Client: The target is a y4mF family transcriptional regulator from Clostridium: MIQKARFNKKLTQKELGKLLGVNQSYISKIENRKTKSLSVNKILVLSSILELDPIEVFKFIAGL

The starting nanobody, numbered sequentially along its chain, is: QVQLVESGGGLVQAGGSLRLSCAASGFTSNIIRSYWYRQAPGKEREWVAAISLEDGSTRYADSVKGRFTISRDNAKNTVYLQMNSLKPEDTAVYYCNVWELVSSYRIASYWGQGTQVTVSA

Predicted starting complex, target first:
């Protein structure tokens, strides 16, 4: 979900990290579902960047 | 009112060059990324090039690497696509796409109406 959307926007993990205010490794953790902690504000920004439904992004990150 | 005006398209022979422009106006905040896309008749829109306005980094589709160059004139708020060694398969409508950082929570995306590029054999 997240990785495919990032590729569709032609963003590297580093570039997406800059936009989200996190480093590249944290983007990797998000995409590989290795973290379940992301603030509501960052979920909204991430969803805006990737043009995804914020509810679906929340579900992805939370493992639902 | 946000406006994107593409120009520079036209008819050119294979091997020729064109320079496309995308002039942006009416933005109230920072433009942070710009893209060029193209769409040939009967095909899906495909990505061509991207530029990050924060650090100037550029990326290109494999089909155009070494032939096309994306650039920006910050003073004119304009993004360019220099297209060299044009091939008939480059024939398409070319669109610019611009991202504006509207707030700390939202990035807005705007599209131009497109400019036709036709490359004859």
């Amino acid at each position: 979900m997240i990785q495919k959307a990032r590729f569709n926007k032609k963003l590297t993990q580093k570039e997406l990290g800059k936009l989200l205010g996190v480093n590249q490794s944290y983007i990797s953790k998000i995409e590989n579902r290795k973290t379940k902690s992301l603030s509501v504000n960052k979920i909204l920004v991430l969803s805006s960047i990737l043009e995804l439904d914020p509810i679906e992004v929340f579900k992805f990150i939370a493992g639902l | 009112q946000v406006q994107l005006v593409e120009s520079g398209g036209g008819l050119v022979q294979a091997g020729g060059s064109l320079r496309l422009s995308c002039a942006a106006s009416g933005f109230t905040s920072n433009i942070i990324r710009s893209y060029w896309y193209r769409q040939a008749p009967g095909k899906e829109r495909e990505w061509v090039a991207a530029i990050s306005l924060e650090d100037g980094s550029t990326r290109y589709a494999d089909s155009v690497k070494g032939r096309f160059t994306i650039s920006r004139d910050n003073a004119k708020n304009t993004v360019y696509l220099q297209m060299n060694s044009l091939k008939p398969e480059d024939t398409a409508v070319y669109y610019c796409n611009v991202w504006e950082l509207v707030s700390s929570y939202r990035i807005a995306s705007y599209w131009g109406q497109g400019t036709q590029v036709t490359v004859s054999a």

Consultant: Every structure and binding effect discussed here is computed rather than measured.

Client: Does Y35F+D55P+R59Y+S104Y strengthen the binder's hold on the target?

Consultant: No, predicted binding gets weaker. In the starting binder, Y35 hydrogen-bonds to the target's K9 backbone, D55 forms a salt bridge with target K18, and R59 rests against target T12. The candidate has no reliable pose, but removing the hydroxyl and the acid plausibly costs those polar links.

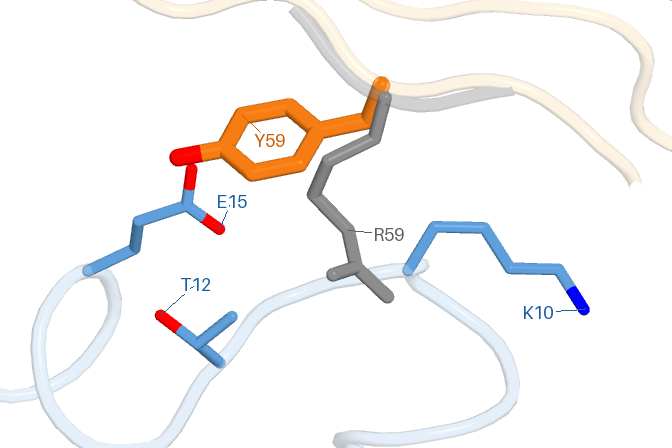
R59Y overlaid on the earlier pose, with the old side chain gray, the new one orange and target K10, T12 and E15 blue. These views use one predicted model apiece and draw its polar contacts as dashes; the description keeps to bonds found in a majority of the models.

Client: Does S57Y+S104H+R106N bind more tightly than the starting design?

Consultant: No, about as tightly, by prediction. The original residues only graze target E15, V45 and S48, respectively, so there may be little to lose. Where their replacements sit is uncertain.

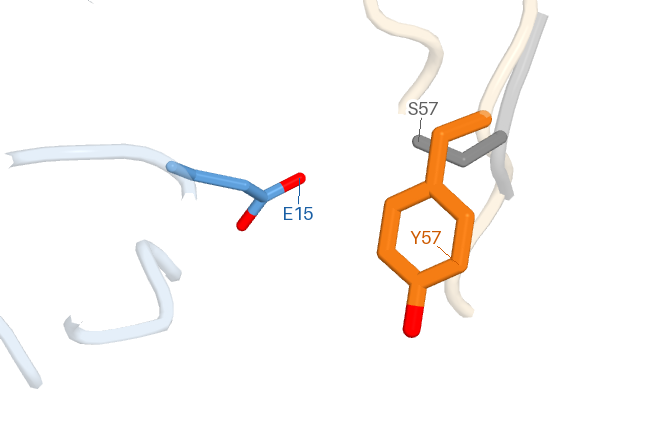
S57Y beside target E15.

Client: Does R33K+Y35Q+S109N still hold on as well as before?

Consultant: No, it is predicted to hold less well. Binder R33, in CDR1, bonds to the target's K10 backbone, lies against its L11 and pairs with its E15. No dependable pose emerges, but the shorter lysine and glutamine may miss the partners that R33 and Y35 reach.

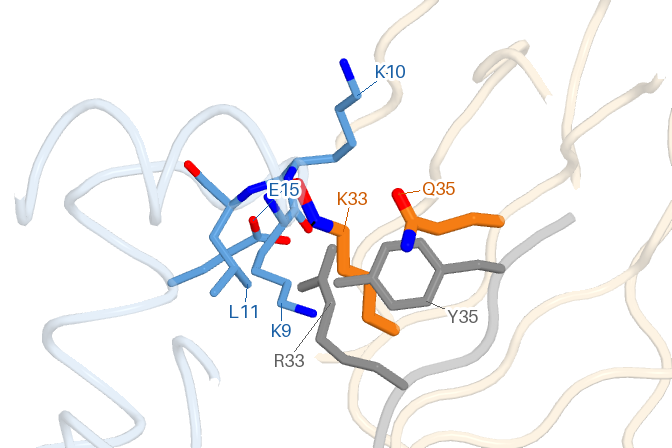
R33K and Y35Q with target K9, K10, L11 and E15.

Client: Is Y35A+S109A an upgrade?

Consultant: No, a predicted downgrade. Alanine cannot reproduce binder Y35's bond to the target's K9 backbone, while binder S109 only skims target E51. That makes Y35A the likelier cause, though it isn't tested alone and the new pose is unresolved.

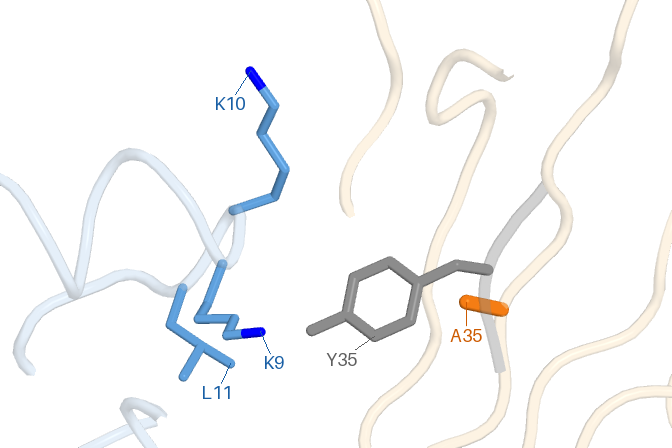
Y35A with target K9, K10 and L11.

Client: Is Y35Q+W99I+Y105M+I107Q a stronger binder than the current lead?

Consultant: No, it is modelled as weaker. In CDR3, W99 covers target K9, L11 and I49, and binder I107 also leans on that I49. Shrinking one and making the other polar may erode this largely nonpolar contact, but Y35 goes too, and the candidate cannot be placed reliably.

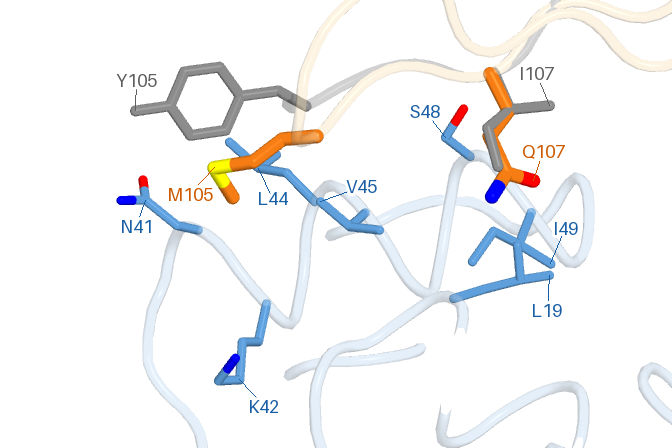
I107Q and Y105M overlaid on the earlier pose, with target L19, N41, K42, L44, V45, S48 and I49.

Client: Is R33E+R106P likely to gain or lose affinity?

Consultant: It is expected to lose affinity. R33E puts an acid where the binder pairs with target E15, inviting repulsion. Proline may also distort CDR3 beside the backbone bond from binder I107 to target S48. Both are inferences, without a trustworthy pose.

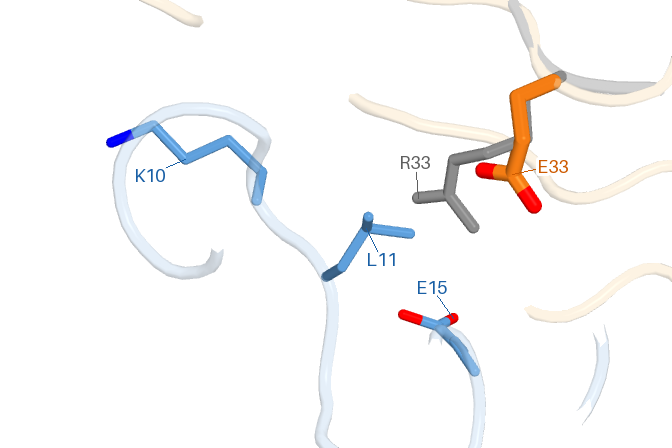
R33E overlaid on the earlier pose, with target K10, L11 and E15.

Client: Does S104Y alone strengthen the hold?

Consultant: No, predicted binding stays roughly where it is. Either side chain at this CDR3 position merely brushes target V45, although binder W99 picks up target L19. The first candidate's loss therefore probably comes from its other substitutions.

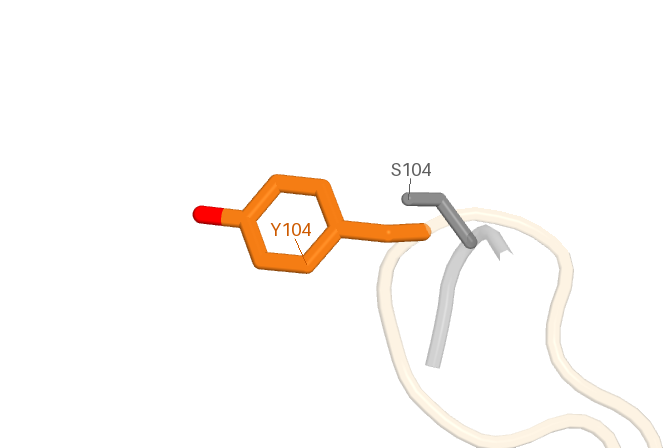
Close-up of S104Y on the binder.

Client: Does R33F+W99Y+Y105R bind more tightly than the current lead?

Consultant: No, less tightly in the predictions. Phenylalanine cannot supply binder R33's salt bridge to target E15 or its bond to the K10 backbone, and tyrosine offers less surface than W99 against target K9, L11 and I49. Y105R adds a charge at the interface's edge. With the pose uncertain, the blame cannot be divided.

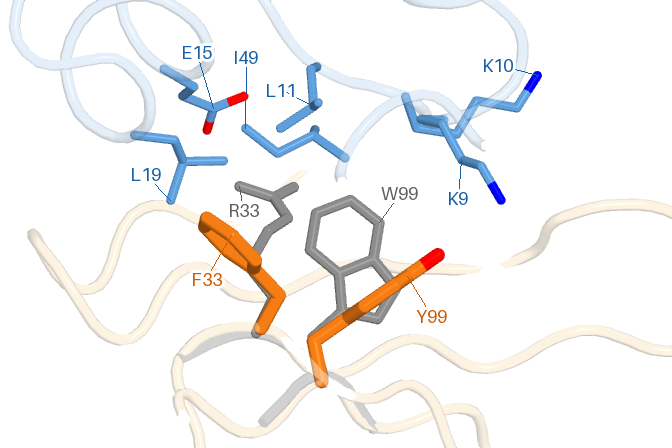
W99Y and R33F overlaid on the earlier pose, with target K9, K10, L11, E15, L19 and I49.

Client: Does L101V still hold on as well as before?

Consultant: Yes, and even better by prediction, so it becomes the current lead. Neither residue at this CDR3 position keeps a steady contact with the target, but binder I107 now reaches target L19. The smaller side chain may let the loop settle differently, an indirect effect.

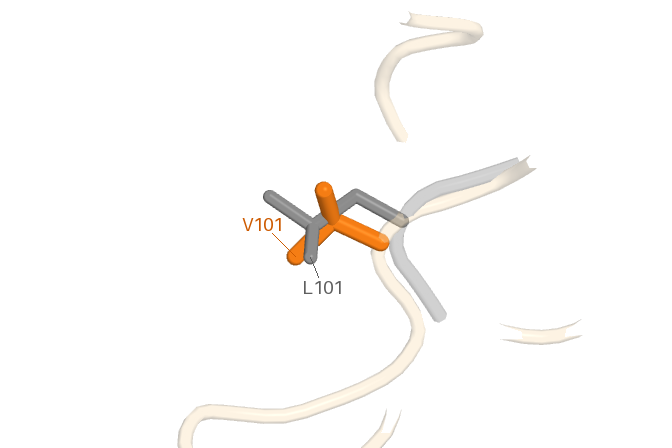
Close-up of L101V on the binder.

Client: Is R59K+I107H an upgrade?

Consultant: No, a large predicted downgrade. In the current lead, R59 in CDR2 both bonds to the target's K10 backbone and pairs with its E15, while I107 sits against target L19 and I49. No reliable pose emerges. Lysine keeps the charge but may be unable to serve two partners as arginine's broad tip does, and polar histidine probably suits the hydrophobic patch poorly.

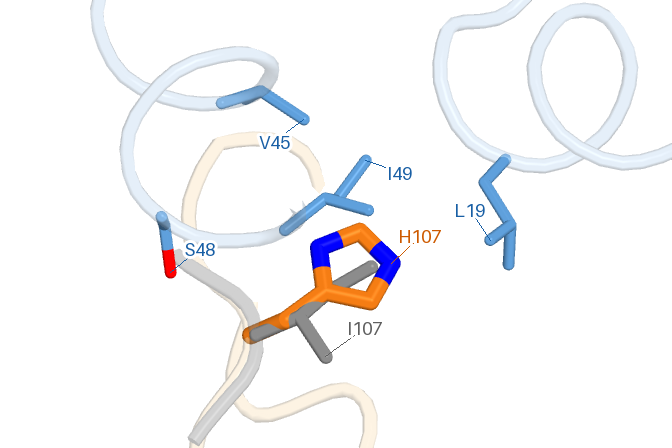
I107H with target L19, V45, S48 and I49.

Client: Is R33D+R59G+R106G+I107Y a stronger binder than the current lead?

Consultant: No, it is computed to be far weaker. Both binder arginines that pair with target E15 disappear, and one becomes an acid that could repel it. Tyrosine may crowd target L19 and I49, and the glycines may loosen their loops, though the new arrangement is unresolved.

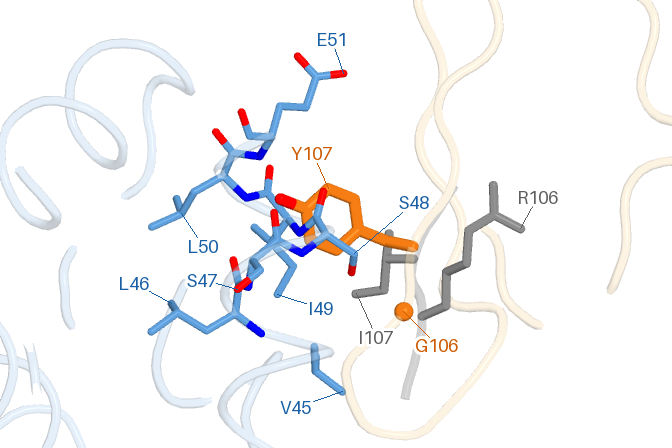
I107Y and R106G overlaid on the earlier pose, with target V45, L46, S47, S48, I49, L50 and E51.

Client: Is R33L+I107V likely to gain or lose affinity?

Consultant: It is expected to gain affinity, and both substitutions join L101V in the current lead. Binder L33 gives up arginine's polar links and simply lies against target E15, which still pairs with binder R59. V107 keeps target L19 and I49 but loses the backbone bond to S48.

Elsewhere on the binder, Y35 gains a bond to the target's K10 backbone, D55 pairs with target K14, and V101 meets target L19, while some packing on target K9 and L11 is lost. The smaller aliphatic residues may allow a better overall fit, but neither is tested alone.

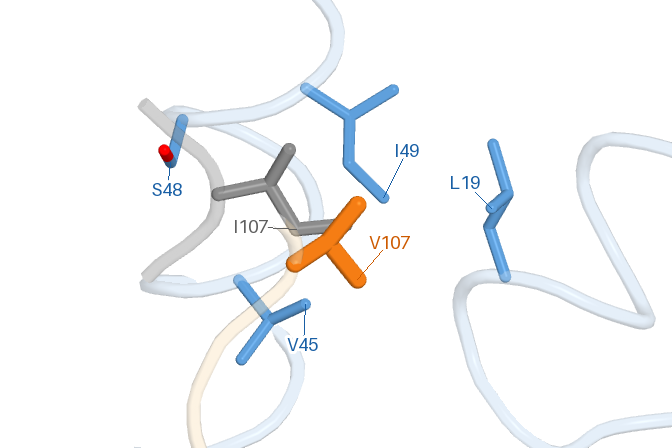
I107V with target L19, V45, S48 and I49.

Client: Does Y35F+R59K+Y105W strengthen the hold?

Consultant: No, predicted binding gets much weaker. Binder Y35 now bonds to the backbone of both target K9 and K10, and phenylalanine lacks the necessary hydroxyl. R59K again endangers the links to target K10 and E15, while Y105W adds bulk against target N41. The pose is uncertain, but these conservative-looking swaps may remove precisely the atoms that matter.

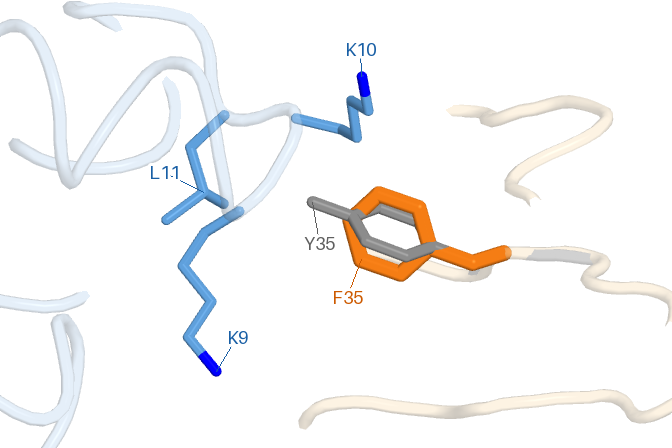
Y35F overlaid on the earlier pose, with target K9, K10 and L11.

Client: Does I32V+S52D+Y105T bind more tightly than the current lead?

Consultant: Yes, more tightly as modelled, and all three are carried forward. In CDR2, S52 hardly reaches target E15, whereas D52 forms a salt bridge with target K18. In CDR1, V32 keeps target K18 but releases L19, which binder L33 picks up. T105 preserves tyrosine's contact with target N41.

Binder Y35 also gains a bond to target E15, while framework Y37 takes over its bond to the target's K9 backbone. The new charge pair is an appealing explanation, though no candidate isolates it.

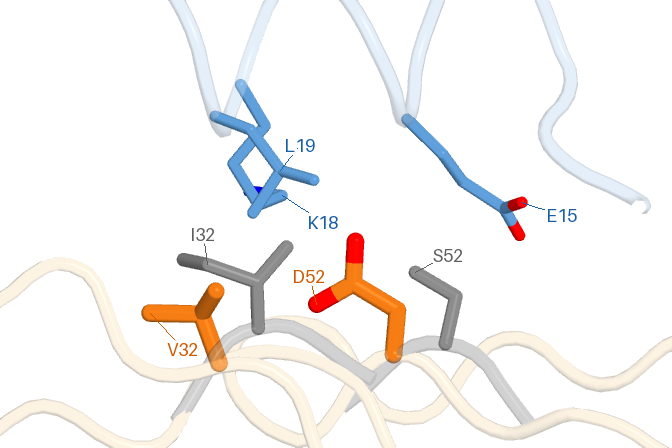
I32V and S52D with target E15, K18 and L19.

Client: Does W99Y+S109E still hold on as well as before?

Consultant: Yes, just as well by prediction, so the current lead stays. Binder Y99 keeps target L11 and L19 but loses I49. S109 has no steady contact, whereas E109 pairs with target K9 at the price of sitting near the like-charged target E51. Binder L33 and D52 gain packing against target K18, but Y35 loses its contacts with target K10. The gains and losses appear to cancel.

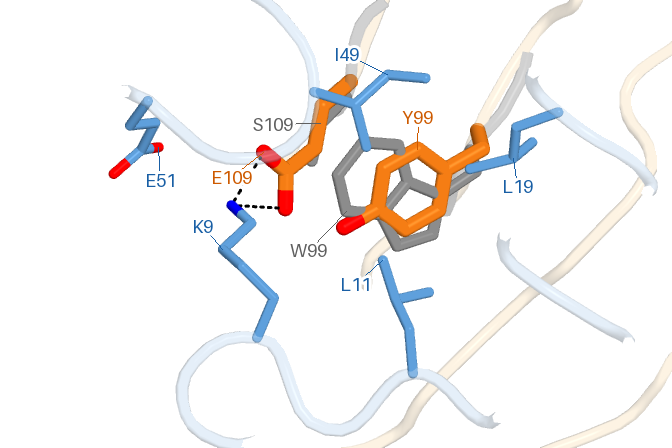
W99Y and S109E with target K9, L11, L19, I49 and E51.

Client: Is S34A+W99Y+T105S+S109E an upgrade?

Consultant: Yes, a predicted upgrade, and it becomes the current lead. Y99 and E109 make the same trades as in the previous candidate, so the difference points to S34A, T105S or both. Binder S105 hydrogen-bonds to target N41, where threonine only rests against it. Position 34 in CDR1 has no steady target contact before or after, so any contribution from alanine is presumably indirect.

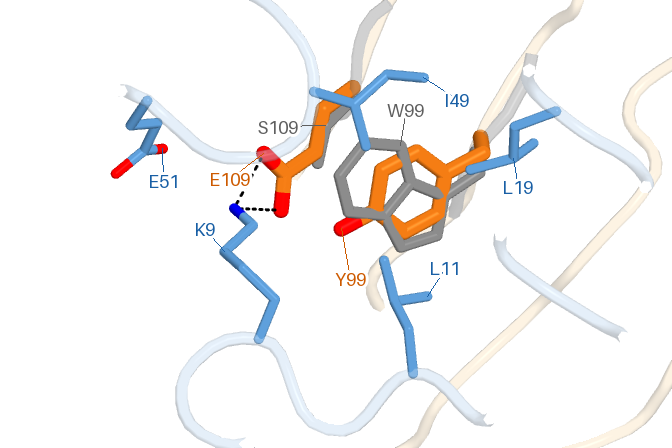
W99Y and S109E in this candidate, with target K9, L11, L19, I49 and E51.

Client: Is S29G a stronger binder than the current lead?

Consultant: No, it is modelled as equivalent and is not kept. Neither serine nor glycine at this CDR1 position engages the target steadily, which probably explains the indifference.

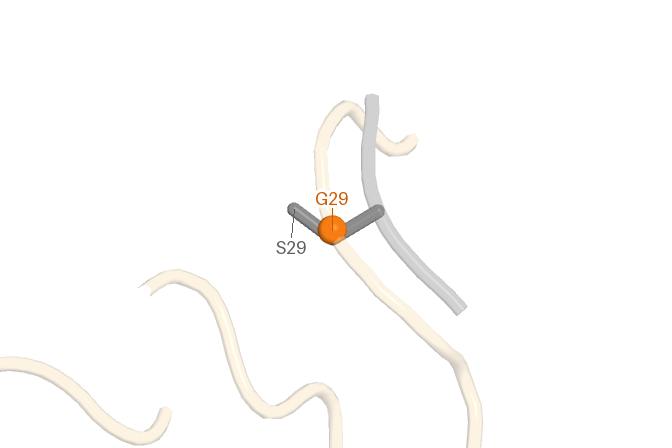
Close-up of S29G on the binder.

Client: Is L33I+R59N likely to gain or lose affinity?

Consultant: It is expected to lose a great deal. Binder L33 fits against target E15, K18 and L19, and isoleucine's earlier branch could disturb that fit. Asparagine is neutral and probably too short to replace R59 across target K10, T12 and E15. Without a dependable pose, either or both could be responsible.

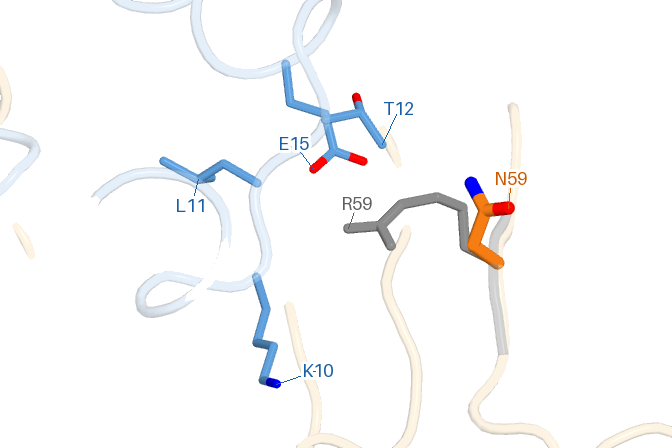
R59N overlaid on the earlier pose, with target K10, L11, T12 and E15.

Client: Which design is best overall?

Consultant: The one carrying I32V+R33L+S34A+S52D+W99Y+L101V+Y105S+I107V+S109E. It is predicted to bind far better than the start, with a confidently modelled interface. Its sequence is: QVQLVESGGGLVQAGGSLRLSCAASGFTSNIVLAYWYRQAPGKEREWVAAIDLEDGSTRYADSVKGRFTISRDNAKNTVYLQMNSLKPEDTAVYYCNVYEVVSSSRVAEYWGQGTQVTVSA

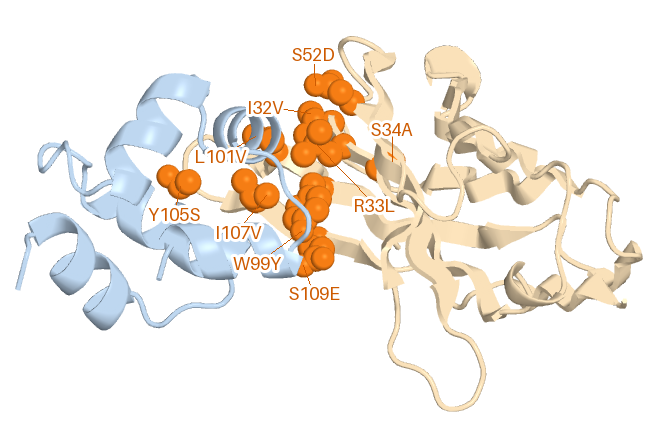
The whole final complex, with the target pale blue, the binder pale orange and side chains that differ from the start as orange spheres.

Client: What does this target want from a binder?

Consultant: The predictions favor keeping two polar anchors on the binder: R59, spanning target K10, T12 and E15, and Y35, which ends up against target L11 and bonded to E15. Every candidate replacing either fares worse, although always with other substitutions present. The framework aromatics Y37 and W47 lie against target K10.

They also favor acids facing the target's lysines: binder D52 and E54 at K18, and D55 at K14. Binder E109 reaches target K9, but with target E51 nearby its benefit is unclear.

Around target K18, L19 and I49, the preferred binder residues are modest aliphatic ones, namely V32, L33, V101 and V107. An aromatic at binder position 99 covers target L11 and L19, and a small hydroxyl side chain at 105 bonds to target N41.

The changes to avoid, as modelled, are removing the binder's Y35 hydroxyl, replacing R59 even with lysine, putting an acid at 33 beside target E15, and placing polar or bulky residues at 107.